The target, a CopG-domain ribbon-helix-helix protein from Actinomycetes: MNVSVRLDDRLAERLRLRARAAGESLSERLRRYAEEGARRDEHPLITFRDGPNGRRAGVIGGPDVWEIAMWIDDLGPVDDPTAELAADGTATRPQIDAALAYRRAYPDEIQARIDLHRSETAVADNR

The starting design, an 89-residue minibinder: GLSAEERVALALRKILSAARRGDREAFTIDAKEGSEEDGSDPGASYIRLTYSPDLDEDDEDAEEIEEAYREAFRLFVDSFVSLYKRILN

Predicted starting complex, target first:
């Protein structure tokens, strides 16, 4: 099933300029907006940010999802890792819960970010 | 039996899941220009959204399920357009 929706002319021009500046097609940008929008509807405390290693999920007002997930993993087998991380003051309990819910939904995405960071850290240490 | 409303809610979950996964076999979005051949406005820009549900034509409820997907897709498209306006305001 198909639907075509007319874009406002000013909106379409702004989107074309932004897509060109980012080195992507207008269709690629629109698809990314739809994917991110559907994920933000499912996970309302999550947003998406540009960074040196591309676009990534983060908690609104807090760290990236992969950072929180990695810190939780690094605590090891404790009774309440969310409470221990929250006591640190780096993120609130609702932020940590939201990050872990997103990780449960998109585990390959988040693990790939953690693996990239650990690989870069291991290379730097071995020099 | 599922109610019509329940069928729409299930269909909407499947459409949203396809969008979240970026499943191009089930869900696509493309920018296109208008043309006189299809009755759209030449020089205007359009978003074309396509969704292909996995329907079992042998299902005794196939017509109700297809109707639910049509309604769910309309709701999804309305929500998507609203999201667009928010991002750019």
């Amino acid at each position: 099933m198909n639907v075509s929706v007319r874009l406002d002319d000013r909106l379409a021009e702004r989107l074309r300029l932004r897509a060109r500046a980012a080195g992507e097609s207008l269709s690629e940008r629109l698809r990314r907006y739809a994917e991110e929008g559907a994920r933000r509807d499912e996970h309302p405390l999550i947003t998406f940010r540009d960074g040196p290693n591309g676009r990534r999920a983060g908690v609104i007002g807090g760290p990236d999802v992969w950072e929180i997930a990695m810190w939780i993993d690094d605590l090891g087998p404790v009774d309440d890792p969310t409470a221990e991380l929250a006591a640190d003051g780096t993120a609130t309990r609702p932020q940590i819960d939201a990050a872990l819910a997103y990780r449960r939904a998109y585990p390959d995405e988040i693990q790939a970010r953690i693996d990239l960071h650990r690989s870069e850290t291991a290379v730097a240490d071995n020099r | 039996g599922l109610s019509a409303e329940e069928r729409v809610a299930l269909a909407l979950r499947k459409i949203l899941s396809a969008a979240r996964r970026g499943d191009r076999e089930a869900f696509t979005i493309d920018a296109k220009e208008g043309s006189e051949e299809d009755g759209s406005d030449p020089g205007a820009s359009y978003i074309r959204l396509t969704y292909s549900p996995d329907l079992d034509e042998d299902d005794e409820d196939a017509e109700e399920i297809e109707e639910a997907y049509r309604e769910a897709f309309r709701l999804f498209v309305d929500s998507f357009v609203s999201l667009y306006k928010r991002i750019l305001n």

The site comprised the target's N-terminal strand, M1 to R6, and the helices that follow. The binder's second strand paired with that strand through backbone hydrogen bonds, while its first strand and two helices met a surface mixing nonpolar target residues (L30, A34, A38) with charged ones (R31, R39, E42).

All structures and shifts in binding described here were computed, and none was checked by experiment. Each mutant was made from the best design so far, the incumbent, and compared with it.

## Mutant 1: D30E

D30, in the binder's first strand, formed a salt bridge with target R31. With glutamate there, predicted binding was about the same, and the starting design stayed. E30 lost the bridge and only grazed target S27, which suggests that this charge pair contributed little.

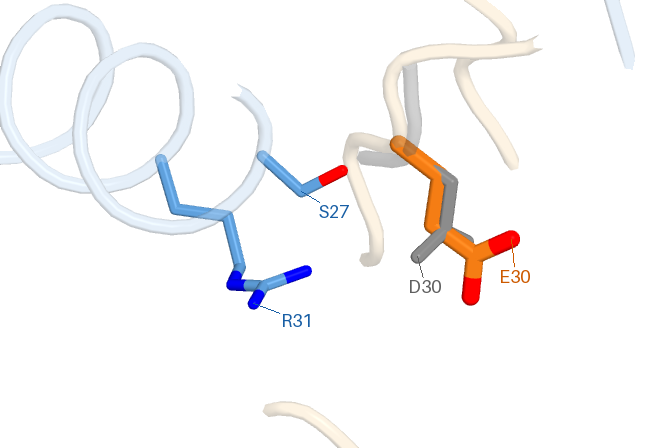
D30E beside target S27 and R31, with the old side chain in gray, the new one in orange and target residues in blue. Only one of the repeated predictions is pictured each time, with dashes for its possible hydrogen bonds; the text follows the consensus of the predictions, so the two can differ.

## Mutant 2: Y46S

In the binder's second strand, Y46 lay against target V5 and R6. The serine mutant was expected to be a weaker binder. It could not be placed reliably on the target, but serine would plausibly cover less of the neighboring strand than an aromatic ring.

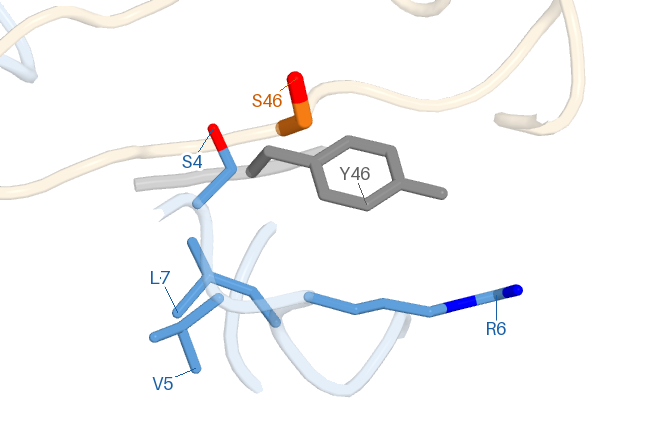
Y46S, overlaid on the incumbent's pose, with target S4, V5, R6 and L7.

## Mutant 3: R20V and Y46W

R20, in the binder's first helix, touched target A38, R39 and E42, with a backbone hydrogen bond to R39 and a salt bridge to E42. Binder Y46 rested on target V5 and R6. Changing both gave a weaker predicted binder. The model settled on no dependable complex, and the effects of the two changes could not be separated.

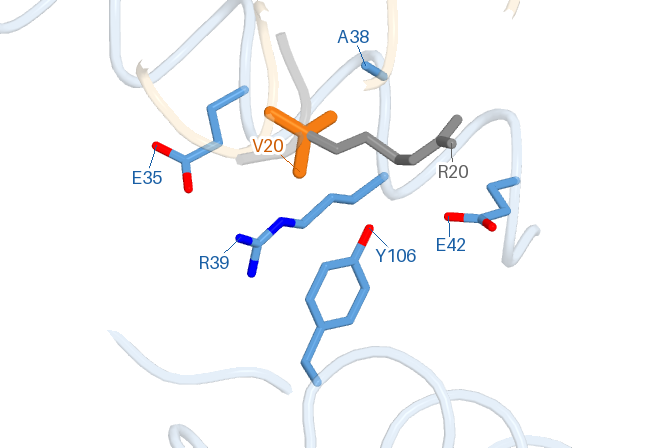
R20V, overlaid on the incumbent's pose, near target A38, R39 and E42.

## Mutant 4: I29K

The backbone of I29, in the binder's first strand, made a hydrogen bond to target R31. Lysine here was expected to make a far weaker binder. No trustworthy structure emerged, though trading a strand-favoring hydrophobic residue for a positive charge near a target arginine seems a likely cause.

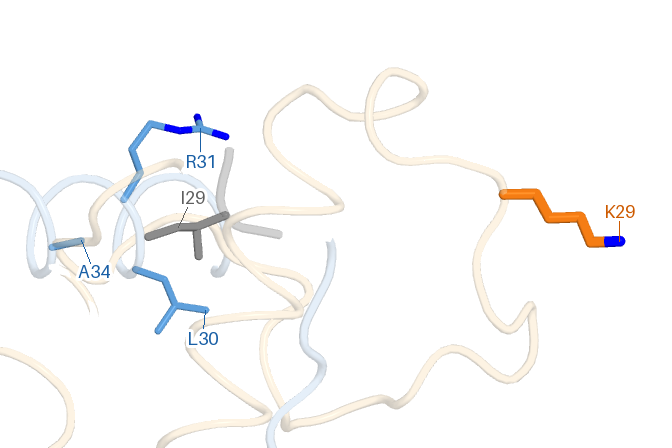
I29K, overlaid on the incumbent's pose, with target L30, R31 and A34.

## Mutant 5: L16I

L16, in the binder's first helix, only brushed target A38. Its isomer isoleucine was expected to give a far stronger binder, and this mutant became the incumbent.

I16 touched target A38 just as lightly, so local contacts did not explain the gain. Elsewhere, binder R24 gained a salt bridge to target E35 and binder I47 added contact with target V5, while binder D30 lost its bridge. The new branching may have subtly reseated the binder.

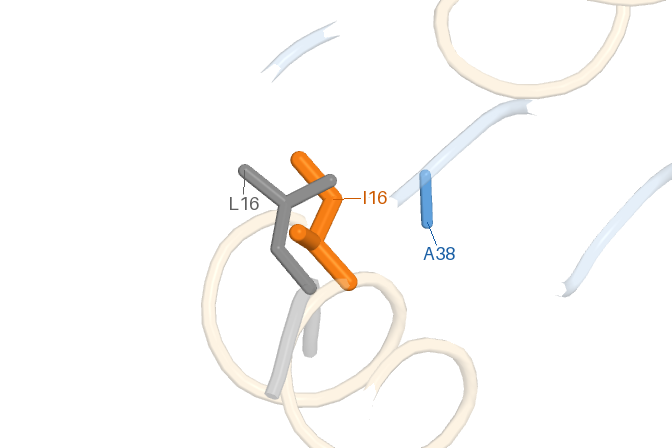
L16I next to target A38.

## Mutant 6: R20F and I47Q

Binder R20 engaged target A38, R39 and E42. I47, in the binder's second strand, paired its backbone with target V5 and nestled among target V5, L7 and L30. The double mutant was predicted to be a much weaker binder, and its placement was uncertain. A polar amide would probably suit that hydrophobic patch poorly, but the phenylalanine could also have been responsible.

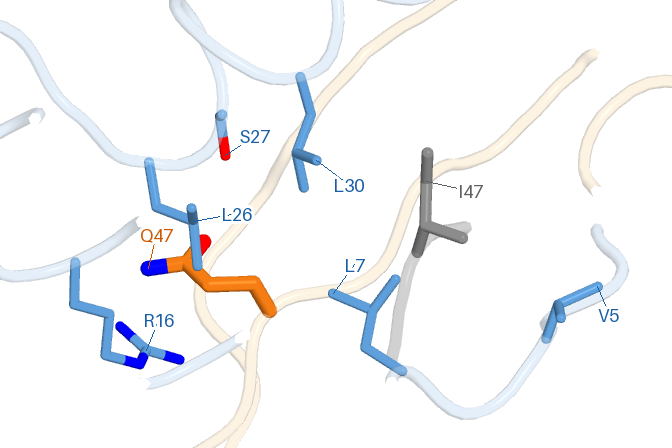
I47Q, overlaid on the incumbent's pose, among target V5, L7, L26 and L30.

## Mutant 7: A44Q

A44 sat against target R6, in the loop leading into the binder's second strand. A far weaker binder was expected with glutamine. Its contacts could not be assigned with confidence, though a longer side chain may have crowded the start of the strand pairing.

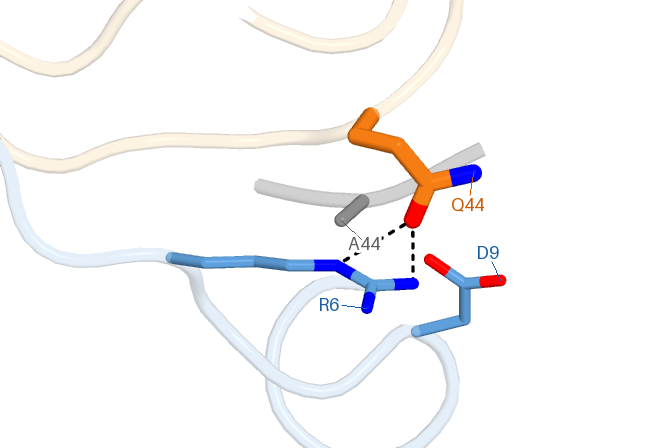
A44Q with target R6 and D9.

## Mutant 8: Y51F

Toward the other end of that binder strand, Y51 paired its backbone with target M1 and leaned on target M1 and N2. Removing its hydroxyl was expected to yield a weaker binder. F51 kept the backbone bond but lost the other contacts, so the hydroxyl may have helped position the ring.

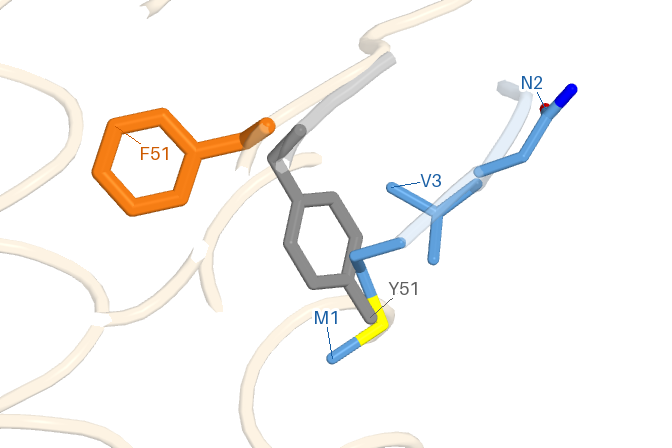
Y51F alongside target M1, N2 and V3.

## Mutant 9: R20W

This time binder R20, with its hydrogen bonds to target A38 and R39 and its salt bridge to target E42, was changed alone. The prediction was a far weaker binder. W20 made no consistent contact with the target, perhaps because a broad, rigid ring could not fit where flexible arginine had.

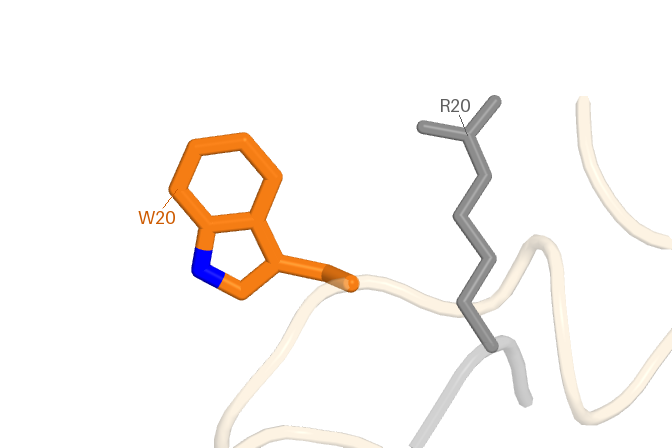
R20W, with the incumbent overlaid on the mutant's pose and no target residue near enough to draw.

## Mutant 10: L83A

L83, in the binder's second helix, rested against target R40. Trimming it to alanine was expected to produce a much weaker binder. A83 had no stable partner on the target, and binder R24 and I29 lost their polar links to target E35 and R31, respectively. The leucine may have braced the wider interface.

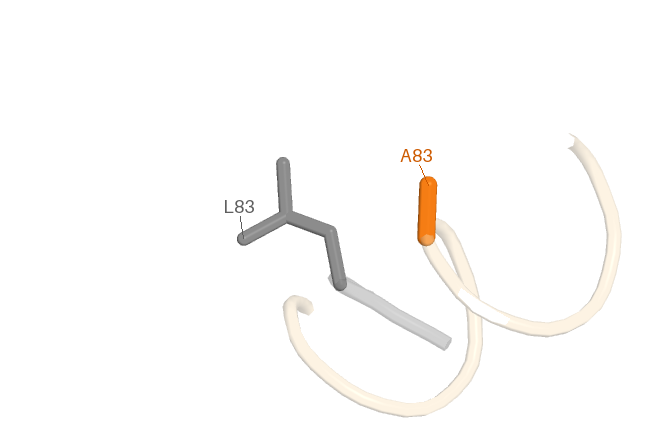
L83A, with the incumbent overlaid on the mutant's pose and no target residue within drawing range.

## Mutant 11: D30P and N89S

Binder D30 now only skimmed target S27 and R31, and the binder's last residue, N89, had slight contact with target R14. Together, these changes were expected to make a far weaker binder. No reliable arrangement was found. Proline is the likelier suspect because it lacks a backbone NH and tends to disrupt strands, but neither change was tested alone.

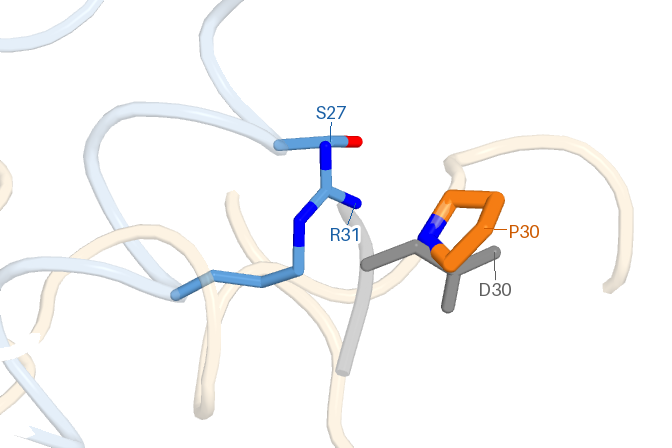
D30P, overlaid on the incumbent's pose, beside target S27 and R31.

## Mutant 12: A31N

In the binder's first strand, A31 touched target L26 and made a backbone hydrogen bond to target S27. The asparagine mutant came out as a far weaker predicted binder. Its bound structure was unresolved, but so close a backbone approach probably left little room for a larger, polar group.

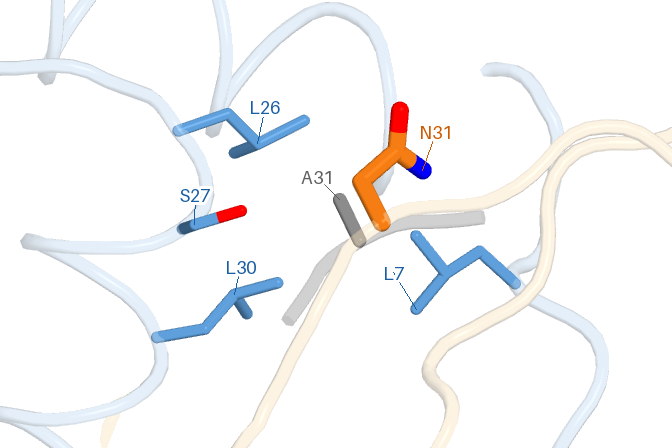
A31N among target L7, L26, S27 and L30.

## Mutant 13: A19V and Y84L

A19, in the binder's first helix, just reached target A34, E35 and A38. Y84, in its second helix, lay against target Y33 and hydrogen-bonded to target E36. This mutant was expected to be a stronger binder, and both changes joined L16I in the incumbent.

V19 settled onto target A34 and A38, while L84 gave up the hydrogen bond and contacted target L30 and Y33. Binder T28 and D30 also gained polar links to target R31. A closer hydrophobic fit along the target helix is a reasonable explanation, though neither change could be credited separately.

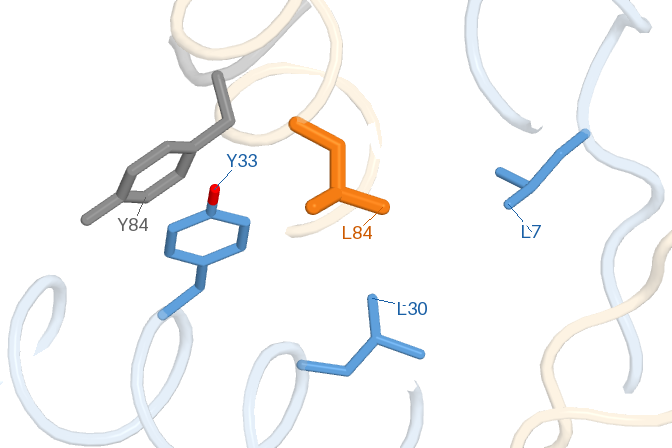
Y84L, with the incumbent overlaid on the mutant's pose, near target L7, L30 and Y33.

## Mutant 14: Y51G

In the new incumbent, binder Y51 held target M1 through a backbone hydrogen bond. With glycine, the design was expected to be a weaker binder. That bond survived, as it had with phenylalanine, so backbone pairing alone did not explain the preference. The complete tyrosine may have steadied this end of the strand.

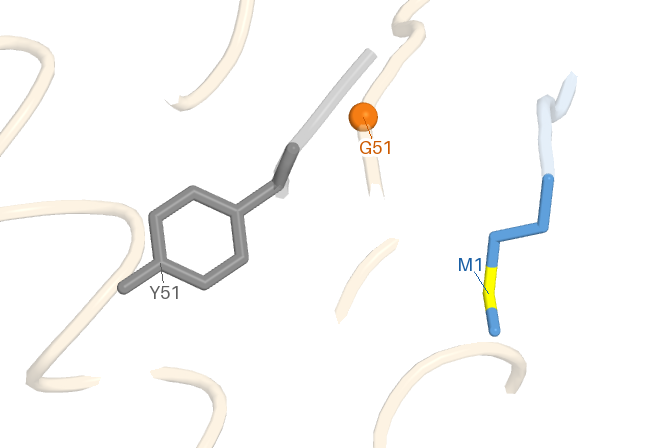
Y51G beside target M1.

## Mutant 15: Y69N

Y69 reached from the binder's second helix to lie against target M1. Predictions made the asparagine version a much weaker binder. N69 kept only glancing contact, suggesting that a short polar side chain was a poor substitute for an aromatic face beside methionine.

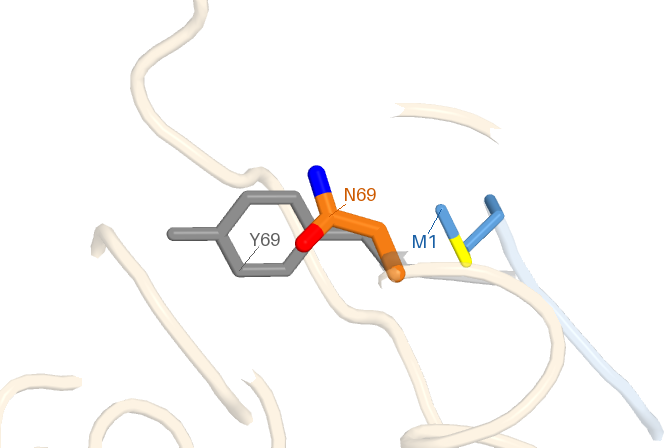
Y69N next to target M1.

## Mutant 16: R20A

Binder R20 still touched target A38, bonded through its backbone to target R39 and formed a salt bridge with target E42. Alanine was expected to give a stronger binder, and the change was kept.

A20 sat against target A38 and R39, with backbone hydrogen bonds to target R39 and Y106. Binder I16 now made firm contact with target A38, D41 and E42. The small side chain probably let the helices draw closer, outweighing the lost salt bridge. That would also fit the poorer predictions for tryptophan and, less directly, for the double mutants carrying rigid phenylalanine or branched valine.

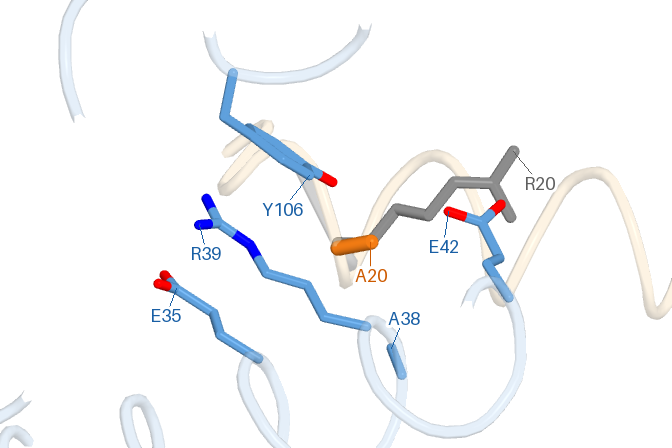
R20A with target E35, A38, R39, E42 and Y106.

## The final design

The last incumbent was the best overall. It carried L16I, A19V, R20A and Y84L, and was expected to be a far stronger binder than the starting design.

Its sequence: GLSAEERVALALRKIISAVARGDREAFTIDAKEGSEEDGSDPGASYIRLTYSPDLDEDDEDAEEIEEAYREAFRLFVDSFVSLLKRILN

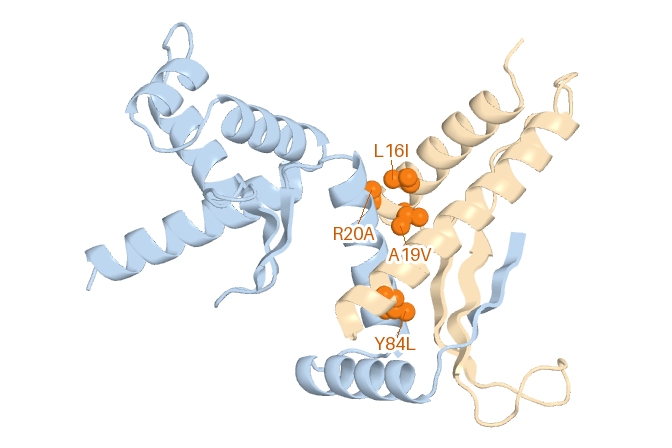
The final complex, with the target in pale blue, the binder in pale orange and side chains that differ from the start as orange spheres.

## What this target wants

The predictions favored a binder that extends the target's strand. Binder S45, I47, L49 and Y51 paired their backbones with target L7, V5, V3 and M1, respectively. Around that pairing, tyrosine was preferred at binder positions 46, 51 and 69, and hydrophobic I47 reached target L7 and L30.

Against the target's helices, the models favored closely fitting nonpolar side chains: isoleucine at binder positions 16 and 29, leucine at 83, and valine at 19 together with leucine at 84. Binder F73, F80 and L88 added hydrophobic contacts but were never varied. Alanine did best among the residues tried at binder positions 20, 31 and 44, where space appeared tight.

The predictions argued against bulky rings at binder position 20, larger polar groups at 31 and 44, lysine at 29, and shrinking 46, 51, 69 or 83. Proline at 30 and glutamine at 47 were also suspect, though seen only in double mutants. Salt bridges from binder positions 20 and 30 looked dispensable, so a snug fit appeared to matter more than those charge pairs.